Scientist: A phenylalanine on a helix sits at the heart of this site, with a strand and a short loop nearby. The target is a HesB-like selenoprotein from Clostridiaceae, possibly just one domain of it: MLKVTISTEAYNEFKAFLDENNIDNYSIRINLAGYGCSGAAFNITVDEATDNDVVEKINDITFVMEKSLIDEFGGFIILSTEENDGRGLSLKPVIAAEGGCGTCGGCH

The starting binder is a nanobody, numbered sequentially rather than by an antibody scheme: QLQLVESGGGLVQAGGSMRLSCAASGTISDLVVGWHRQAPGKQRELVAKIYRIFVLYDDSVKGRFTISRDNTKNTVYLQMNSLKVEDTAVYYCAASELGDEGNPYWGQGTQVTVSS

This is the structural model for those sequences.
């Protein structure tokens, strides 16, 4: 029952950022950040789990995700810079919600 | 080299909202960009920081402030909601390379004043 898929390369980039910022409790939350024209966007913050969260530990990093995000998006995939065609670390849902009309009004 | 210009500051009543903008003279997609603030008589402190998908917030602003970035406009935003008098400060934008955050480029700052 994998909630987070992350390659070794992506994990290393992830941990390097946390270390550079002196984050020592490696507990991080995946958030719905808002909407783009291509659908929902996600980001990552430092946070601790609550009763409404699903938690998955991968090596030293604990990923915290609201249960509702898992129910809607099925989980998350973290791509390294190379896996994202040199465009930097990215975070994508397992279930892409096509037809999302984030900030645009053009759903009609 | 890289220049940062803050805008959007001013006077706002407690409980109100305000959005700060930091316009960069060049590409910031690979940089660590953050908002810092300095209240009178206090040390400058980090408020929020963004690097690619990573976002970090100071505990005092978590849930109230949102940092975001538009790489096509080379601009970083700070949306400030539920403002409190203790949020009164000069807000500075900073940008640096990952691994060299001790040598940031700084903006000139924008004053935010929250009245009760």
């Amino acid at each position: 029952m994998l909630k987070v898929t992350i390659s070794t390369e992506a994990y290393n980039e992830f941990k390097a950022f946390l270390d550079e910022n002196n984050i020592d409790n490696y507990s991080i939350r995946i958030n719905l950040a808002g909407y783009g024209c291509s659908g929902a966007a996600f980001n990552i913050t430092v946070d601790e789990a609550t009763d409404n969260d699903v938690v998955e530990k991968i090596n030293d990093i604990t990923f915290v995700m609201e249960k509702s995000l898992i129910d809607e998006f099925g989980g998350f995939i973290i791509l390294s810079t190379e896996e994202n065609d040199g465009r930097g670390l990215s975070l994508k849902p397992v279930i892409a919600a096509e037809g999302g009309c984030g900030t645009c009004g053009g759903c009609h | 080299q890289l220049q940062l210009v803050e805008s959007g500051g001013g006077l706002v009543q407690a409980g109100g909202s305000m959005r700060l903008s930091c316009a960069a003279s060049g590409t910031i997609s690979d940089l660590v960009v953050g908002w810092h603030r300095q209240a009178p008589g206090k040390q400058r402190e980090l408020v929020a920081k963004i690097y690619r998908i990573f976002v970090l917030y100071d505990d005092s602003v978590k849930g109230r402030f949102t940092i975001s970035r538009d790489n096509t406009k080379n601009t970083v935003y700070l949306q400030m909601n539920s403002l409190k008098v203790e949020d009164t400060a000069v807000y500075y934008c900073a940008a640096s390379e990952l691994g060299d955050e001790g040598n940031p480029y700084w903006g000139q700052g924008t004053q935010v004043t929250v009245s009760s």

How do they meet?

Colleague: Nothing here comes from an assay; both the structures and the effects on binding are a model's predictions. That phenylalanine is target F17, and the binder surrounds it with Y51, F54 and L56 from CDR2 and L98 from CDR3. Binder I53 and V55 form backbone hydrogen bonds with I44 on the target's strand, while binder R52 reaches the target's loop at R87 and G88. Each mutant is compared with the parent, meaning the best design so far.

Scientist: What happens with G to P at position 99 and D to P at position 100?

Colleague: Both original CDR3 residues only graze target E20. The mutant is expected to be a weaker binder, and it has no reliable placement on the target. Consecutive prolines may restrict the loop too much. The starting design remains the parent.

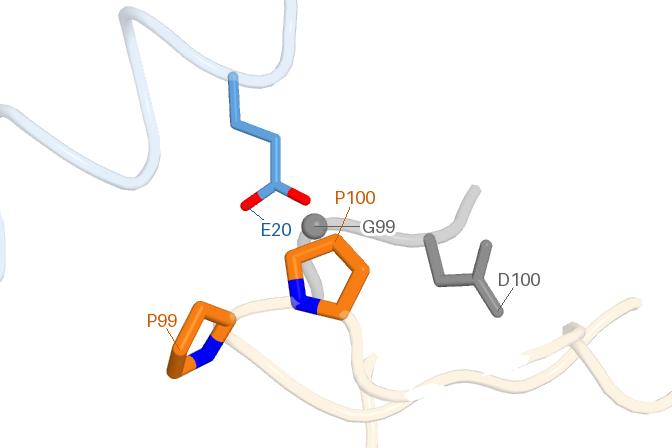
The changes G to P at 99 and D to P at 100 near target E20, with old side chains gray, new ones orange and target residues blue. Throughout, dashed lines are the polar contacts of just the one model drawn; the description keeps to bonds found in a majority of the models.

Scientist: And R to Y at position 52, with E to P at position 101?

Colleague: Binder R52 hydrogen-bonds to the backbone of target R87 and touches G88, while binder E101 lies against target E20. Predicted affinity increases, making this the parent. Y52 rests on target G88 and L89, and P101 keeps the E20 contact. Aromatic packing and relief of repulsion between two glutamates could both contribute.

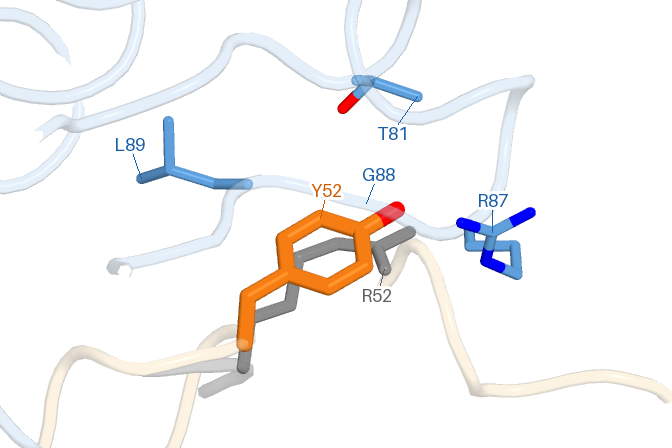
R to Y at position 52, beside target R87, G88 and L89.

Scientist: What about V to K at position 32 and Y to R at position 52?

Colleague: V32, in CDR1, touches target F17, and Y52 covers target G88 and L89. The pair is predicted to diminish binding and is dropped. K32 gains a salt bridge to target E20 and R52 recovers its hydrogen bond, but binder L98 leaves target F17 and binder G99 loses a backbone hydrogen bond to E20. The new polar contacts may not repay the loosening of CDR3.

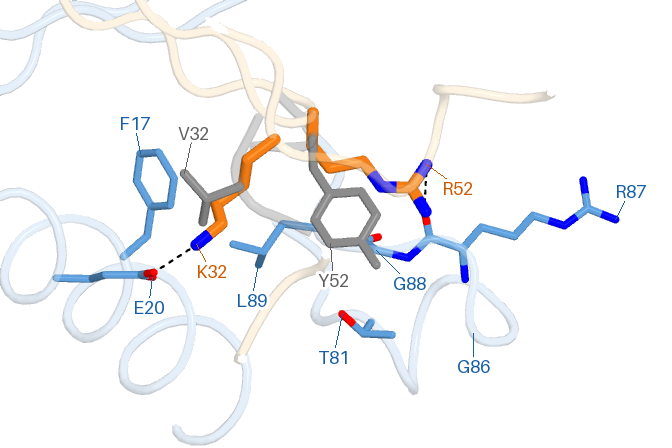
V to K at 32 and Y to R at 52, with target F17, E20 and R87.

Scientist: How about Y to F at position 51 and G to L at position 99?

Colleague: Y51 leans on target F17, and the G99 backbone bonds to target E20. Predicted affinity decreases, so the parent stays. With no dependable bound structure, the missing hydroxyl and the bulkier loop residue are both possible causes.

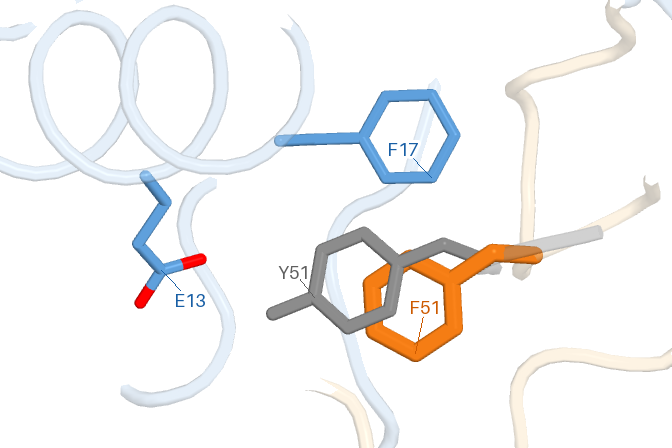
Y to F at position 51, near target E13 and F17.

Scientist: Suppose the changes are I to Y at position 53 and G to Y at position 99?

Colleague: I53 pairs with the backbone of target I44 and contacts I44, L89, S90 and L91; G99 has its bond to target E20. This mutant is expected to be a stronger binder and becomes the parent. Y53 keeps those contacts and adds a hydrogen bond to the target's L89 backbone, while Y99 settles against target A16. Binder Y51 and L98 also engage target E13. The gain plausibly reflects fuller coverage of both loop and helix.

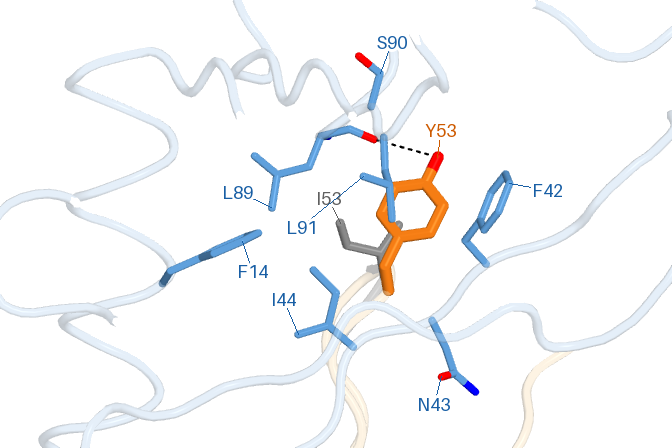
I to Y at position 53, among target I44, L89, S90 and L91.

Scientist: What follows from Y to V at position 53 and Y to R at position 99?

Colleague: Y53 spans target I44 and L89 through L91, and Y99 touches target A16. These changes are predicted to diminish binding, and neither is kept. V53 retains the backbone pairing but loses target L89, and R99 merely brushes target N12 and A16. Reduced packing at both places is a likely cause.

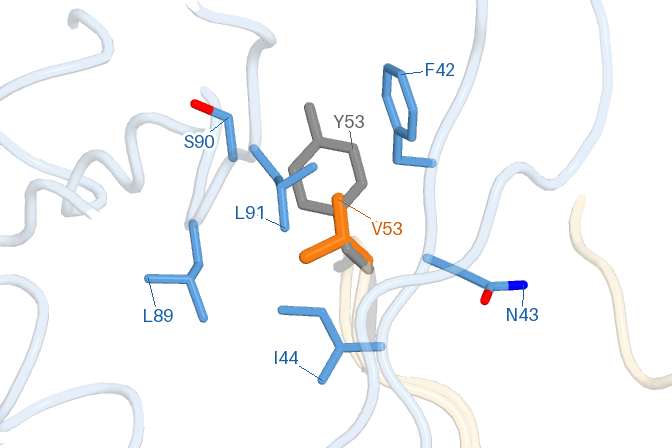
Y to V at position 53, facing target I44 and L89.

Scientist: And F to L at position 54, with V to I at position 55?

Colleague: F54 sits among target F14, F17, L18, I28 and I44. V55 pairs with target I44 and touches T45. Predicted affinity increases greatly, and the mutant takes over as parent. L54 contacts target F14, F17, I44 and L89, I55 adds target N43, and binder Y53 now reaches F14 and N43 too. A smaller hydrophobic residue beside a larger one may seat CDR2 better, though their contributions cannot be separated.

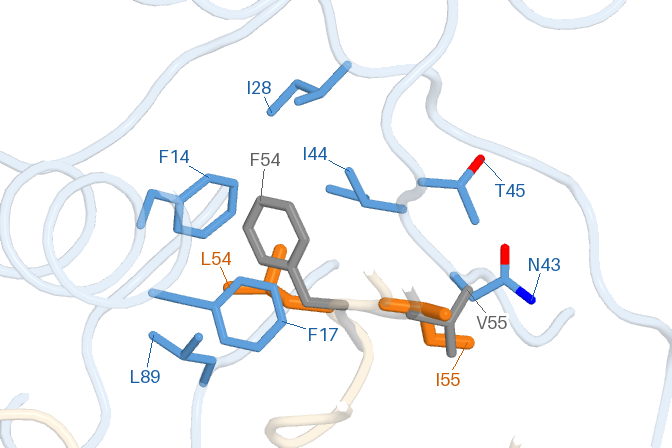
F to L at 54 and V to I at 55, with target F14, F17, N43 and I44.

Scientist: What of V to A at position 32 and Y to I at position 52?

Colleague: V32 meets target F17, and Y52 lies over target G88 and L89. The mutant is expected to be a much weaker binder and is set aside. No clear binding arrangement emerges, so lost packing from the smaller side chains is only a guess.

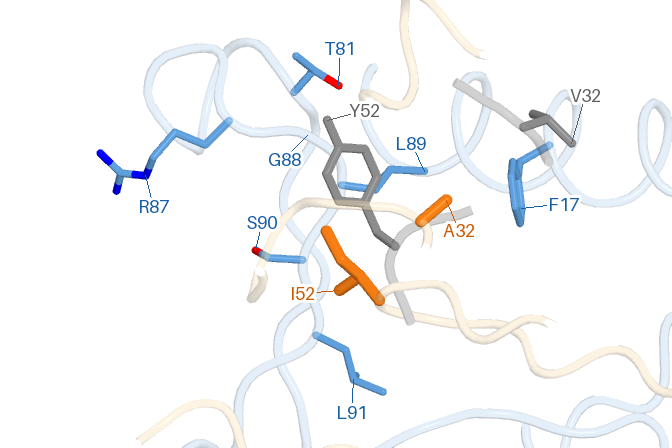
V to A at 32 and Y to I at 52, near target F17, G88 and L89.

Scientist: How does Y to R at both positions 52 and 53 fare?

Colleague: Both tyrosines touch target L89, and Y53 by now hydrogen-bonds to the backbone of target S90. Predicted affinity decreases sharply, so the tyrosines stay. The complex is too uncertain to inspect, but neighboring positive charges probably suit this largely nonpolar patch poorly.

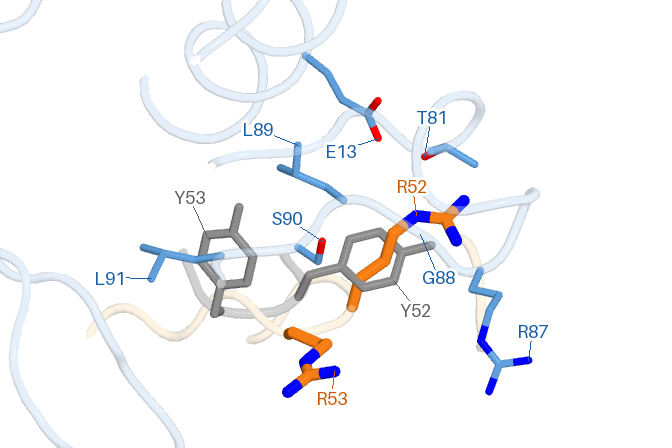
Y to R at 52 and 53, beside target R87, L89 and S90.

Scientist: Consider Y to V at position 53 with E to R at position 97.

Colleague: Y53 contacts target F14, N43, I44 and L89 through L91, whereas E97 in CDR3 has no lasting partner. The combination is predicted to diminish binding and is not kept. V53 holds onto only target I44 and S90, and R97 finds no steady partner either. That points to the lost ring, although a longer-range charge effect remains possible.

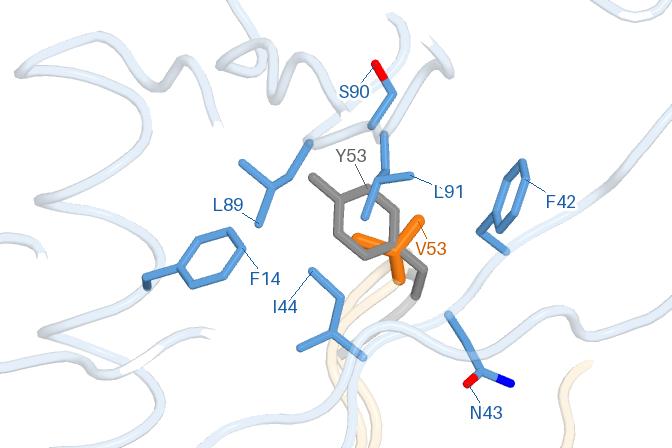
Y to V at position 53, with target F14, N43, I44 and S90.

Scientist: What about Y to L at position 53 and I to S at position 55?

Colleague: Y53 has that same broad footprint, and I55 lies along target N43 and T45. A far weaker binder is expected, leaving the parent in place. L53 touches just target S90 and loses its backbone pairing, while S55 keeps only its backbone bond to target I44. Side-chain packing may help hold CDR2 against the strand.

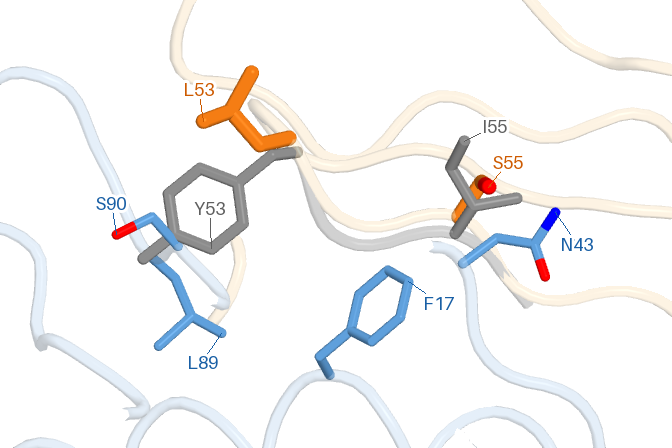
Y to L at 53 and I to S at 55 near target N43 and S90, with the old binder laid onto the new pose.

Scientist: And V to T at position 32, with Y to R at position 51?

Colleague: Both original residues touch target F17; Y51 also contacts target L89 and hydrogen-bonds to E13. Predicted affinity decreases steeply, and the parent stands. The mutant cannot be placed with confidence. Perhaps two more polar residues make a poor surround for F17.

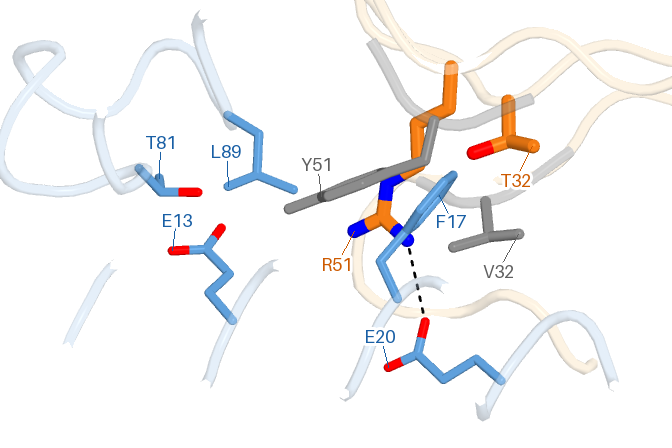
V to T at 32 and Y to R at 51, around target E13 and F17.

Scientist: What if Y to R at position 51 comes with Y to H at position 99?

Colleague: Both tyrosines face the target helix, Y51 at E13 and F17, and Y99 at A16. This is predicted to diminish binding greatly and is discarded. There is no trustworthy structure to explain it, though disturbing two helix contacts together may be costly.

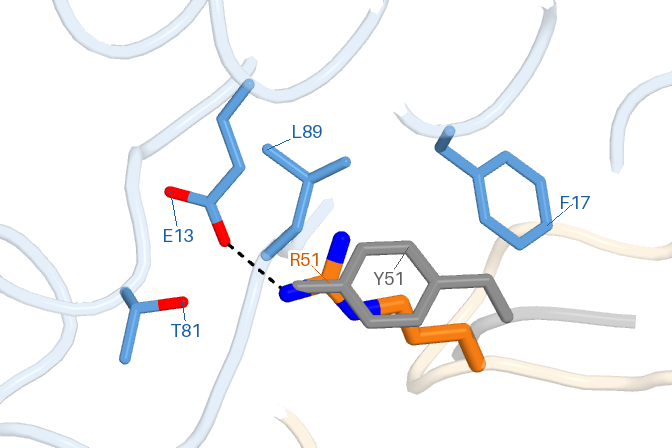
Y to R at position 51, near target E13, F17 and L89.

Scientist: How about Y to L at position 52 and L to V at position 54?

Colleague: Y52 covers target G88 and L89, and L54 nestles among target F14, F17, I44 and L89. The mutant is expected to be a much weaker binder, so the parent is retained. L52 loses target G88, and both V54 and binder Y51 lose target L89. The smaller side chains seem to leave the target's loop poorly covered, despite new hydrogen bonds elsewhere.

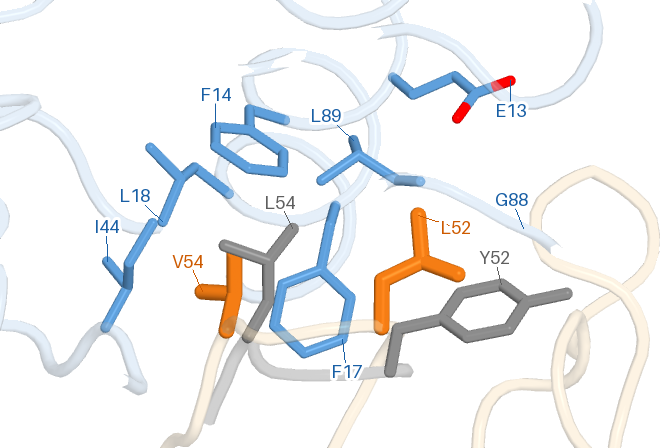
Y to L at 52 and L to V at 54, with target F14, F17, G88 and L89.

Scientist: Take Y to R at position 51 with I to D at position 55.

Colleague: Y51 engages target E13, F17 and L89, and I55 touches target N43 and T45. Predicted affinity is essentially unchanged, and the parent stays. The binder shifts, with R51 forming a salt bridge to target E13 while still touching F17, and D55 keeping the backbone bond to target I44. The salt bridge and shift may offset lost packing. So arginine at 51 can be tolerated, depending on what accompanies it.

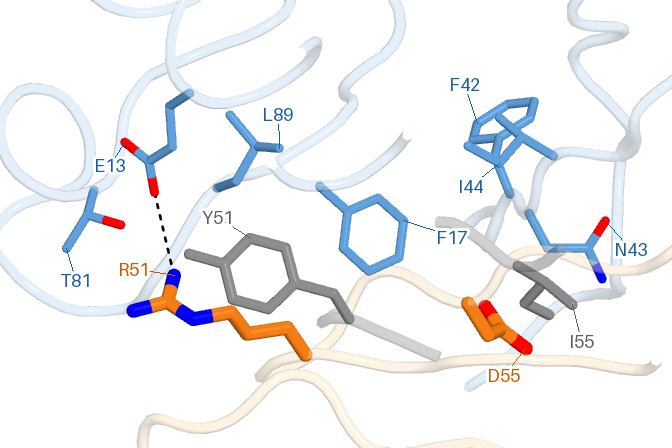
Y to R at 51 and I to D at 55, with target E13, F17, N43 and I44.

Scientist: What comes of Y to R at position 53 and L to S at position 98?

Colleague: Y53 bridges target I44 and L89, while L98 lies against target E13, A16 and F17. Predicted affinity decreases substantially, and neither change is kept. No convincing complex forms in the model, possibly because CDR2 and CDR3 lose nonpolar contacts at once.

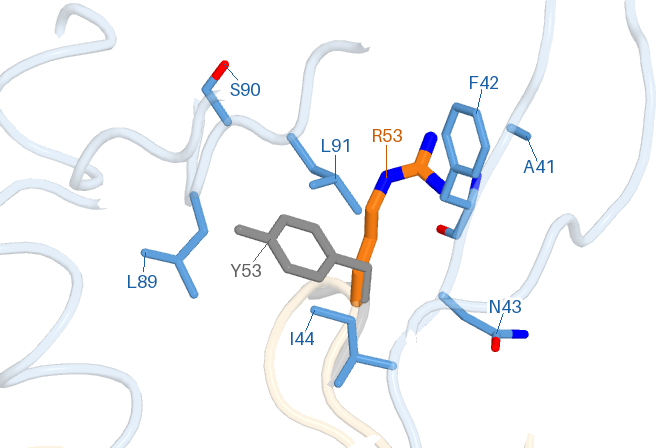
Y to R at position 53 near target I44 and L89, with the mutant laid onto the parent's pose.

Scientist: And Y to V at position 53 with Y to R at position 99, on the current parent?

Colleague: Here Y53 also reaches target F14 and N43, and Y99 still meets target A16. The pair is again predicted to diminish binding and is dropped. V53 contacts only target I44, and R99 skims the helix. Apparently binder L54 and I55 do not make up for the missing rings.

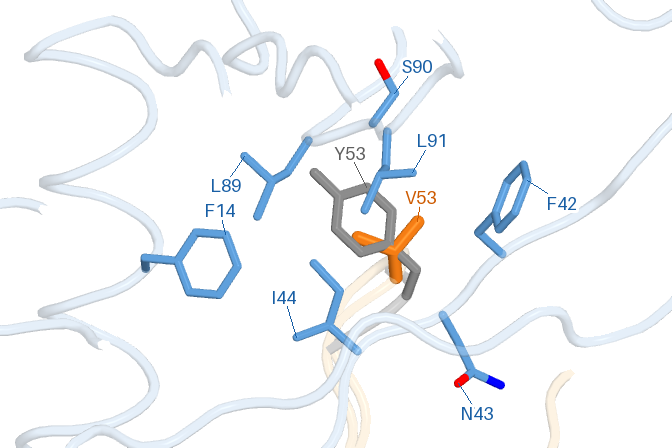
Y to V at position 53, among target F14, N43, I44 and L89.

Scientist: What about L to S at position 56 and Y to W at position 99?

Colleague: L56 touches target F17 and V46, and Y99 rests on target A16. This mutant is expected to be a far weaker binder, and the parent holds. Its position on the target is unresolved. Serine may uncover F17, or tryptophan may be too bulky.

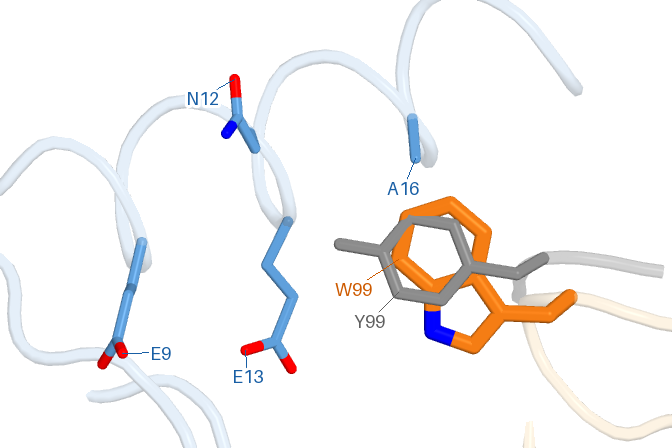
Y to W at position 99, beside target N12, E13 and A16.

Scientist: Which design comes out best overall?

Colleague: The one carrying Y52, Y53, L54, I55, Y99 and P101. It has a confidently modelled interface and is expected to be a much stronger binder than the start: QLQLVESGGGLVQAGGSMRLSCAASGTISDLVVGWHRQAPGKQRELVAKIYYYLILYDDSVKGRFTISRDNTKNTVYLQMNSLKVEDTAVYYCAASELYDPGNPYWGQGTQVTVSS

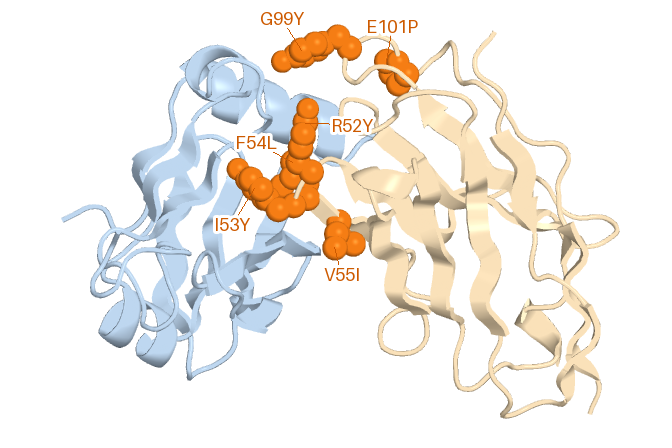
The final complex, with the target pale blue, the binder pale orange and side chains that differ from the start as orange spheres.

Scientist: So what does this target want from a binder?

Colleague: The predictions favor a CDR2 that pairs with the backbone of target I44 through positions 53 and 55 and covers the nonpolar surface alongside. Tyrosine suits 52, over target G88 and L89, and also 53, where its ring packs broadly and it can hydrogen-bond to target backbone. Leucine at 54 with isoleucine at 55 gives the largest predicted gain. On the helix, binder V32, Y51, L56 and L98 enclose target F17, and Y99 covers target A16. Binder Y51 also hydrogen-bonds to target E13, and binder K49 forms a salt bridge with target E20.

Because the changes come in pairs, preferences at single positions are inferences. The predictions disfavor valine, leucine or arginine in place of Y53, shrinking 52 along with 32 or 54, and consecutive prolines at 99 and 100. They also lean against serine at 56 or 98 and an acidic residue at 101, beside target E20. Charges at 51 and 55 can be tolerated together, but bring no predicted advantage over tyrosine and isoleucine.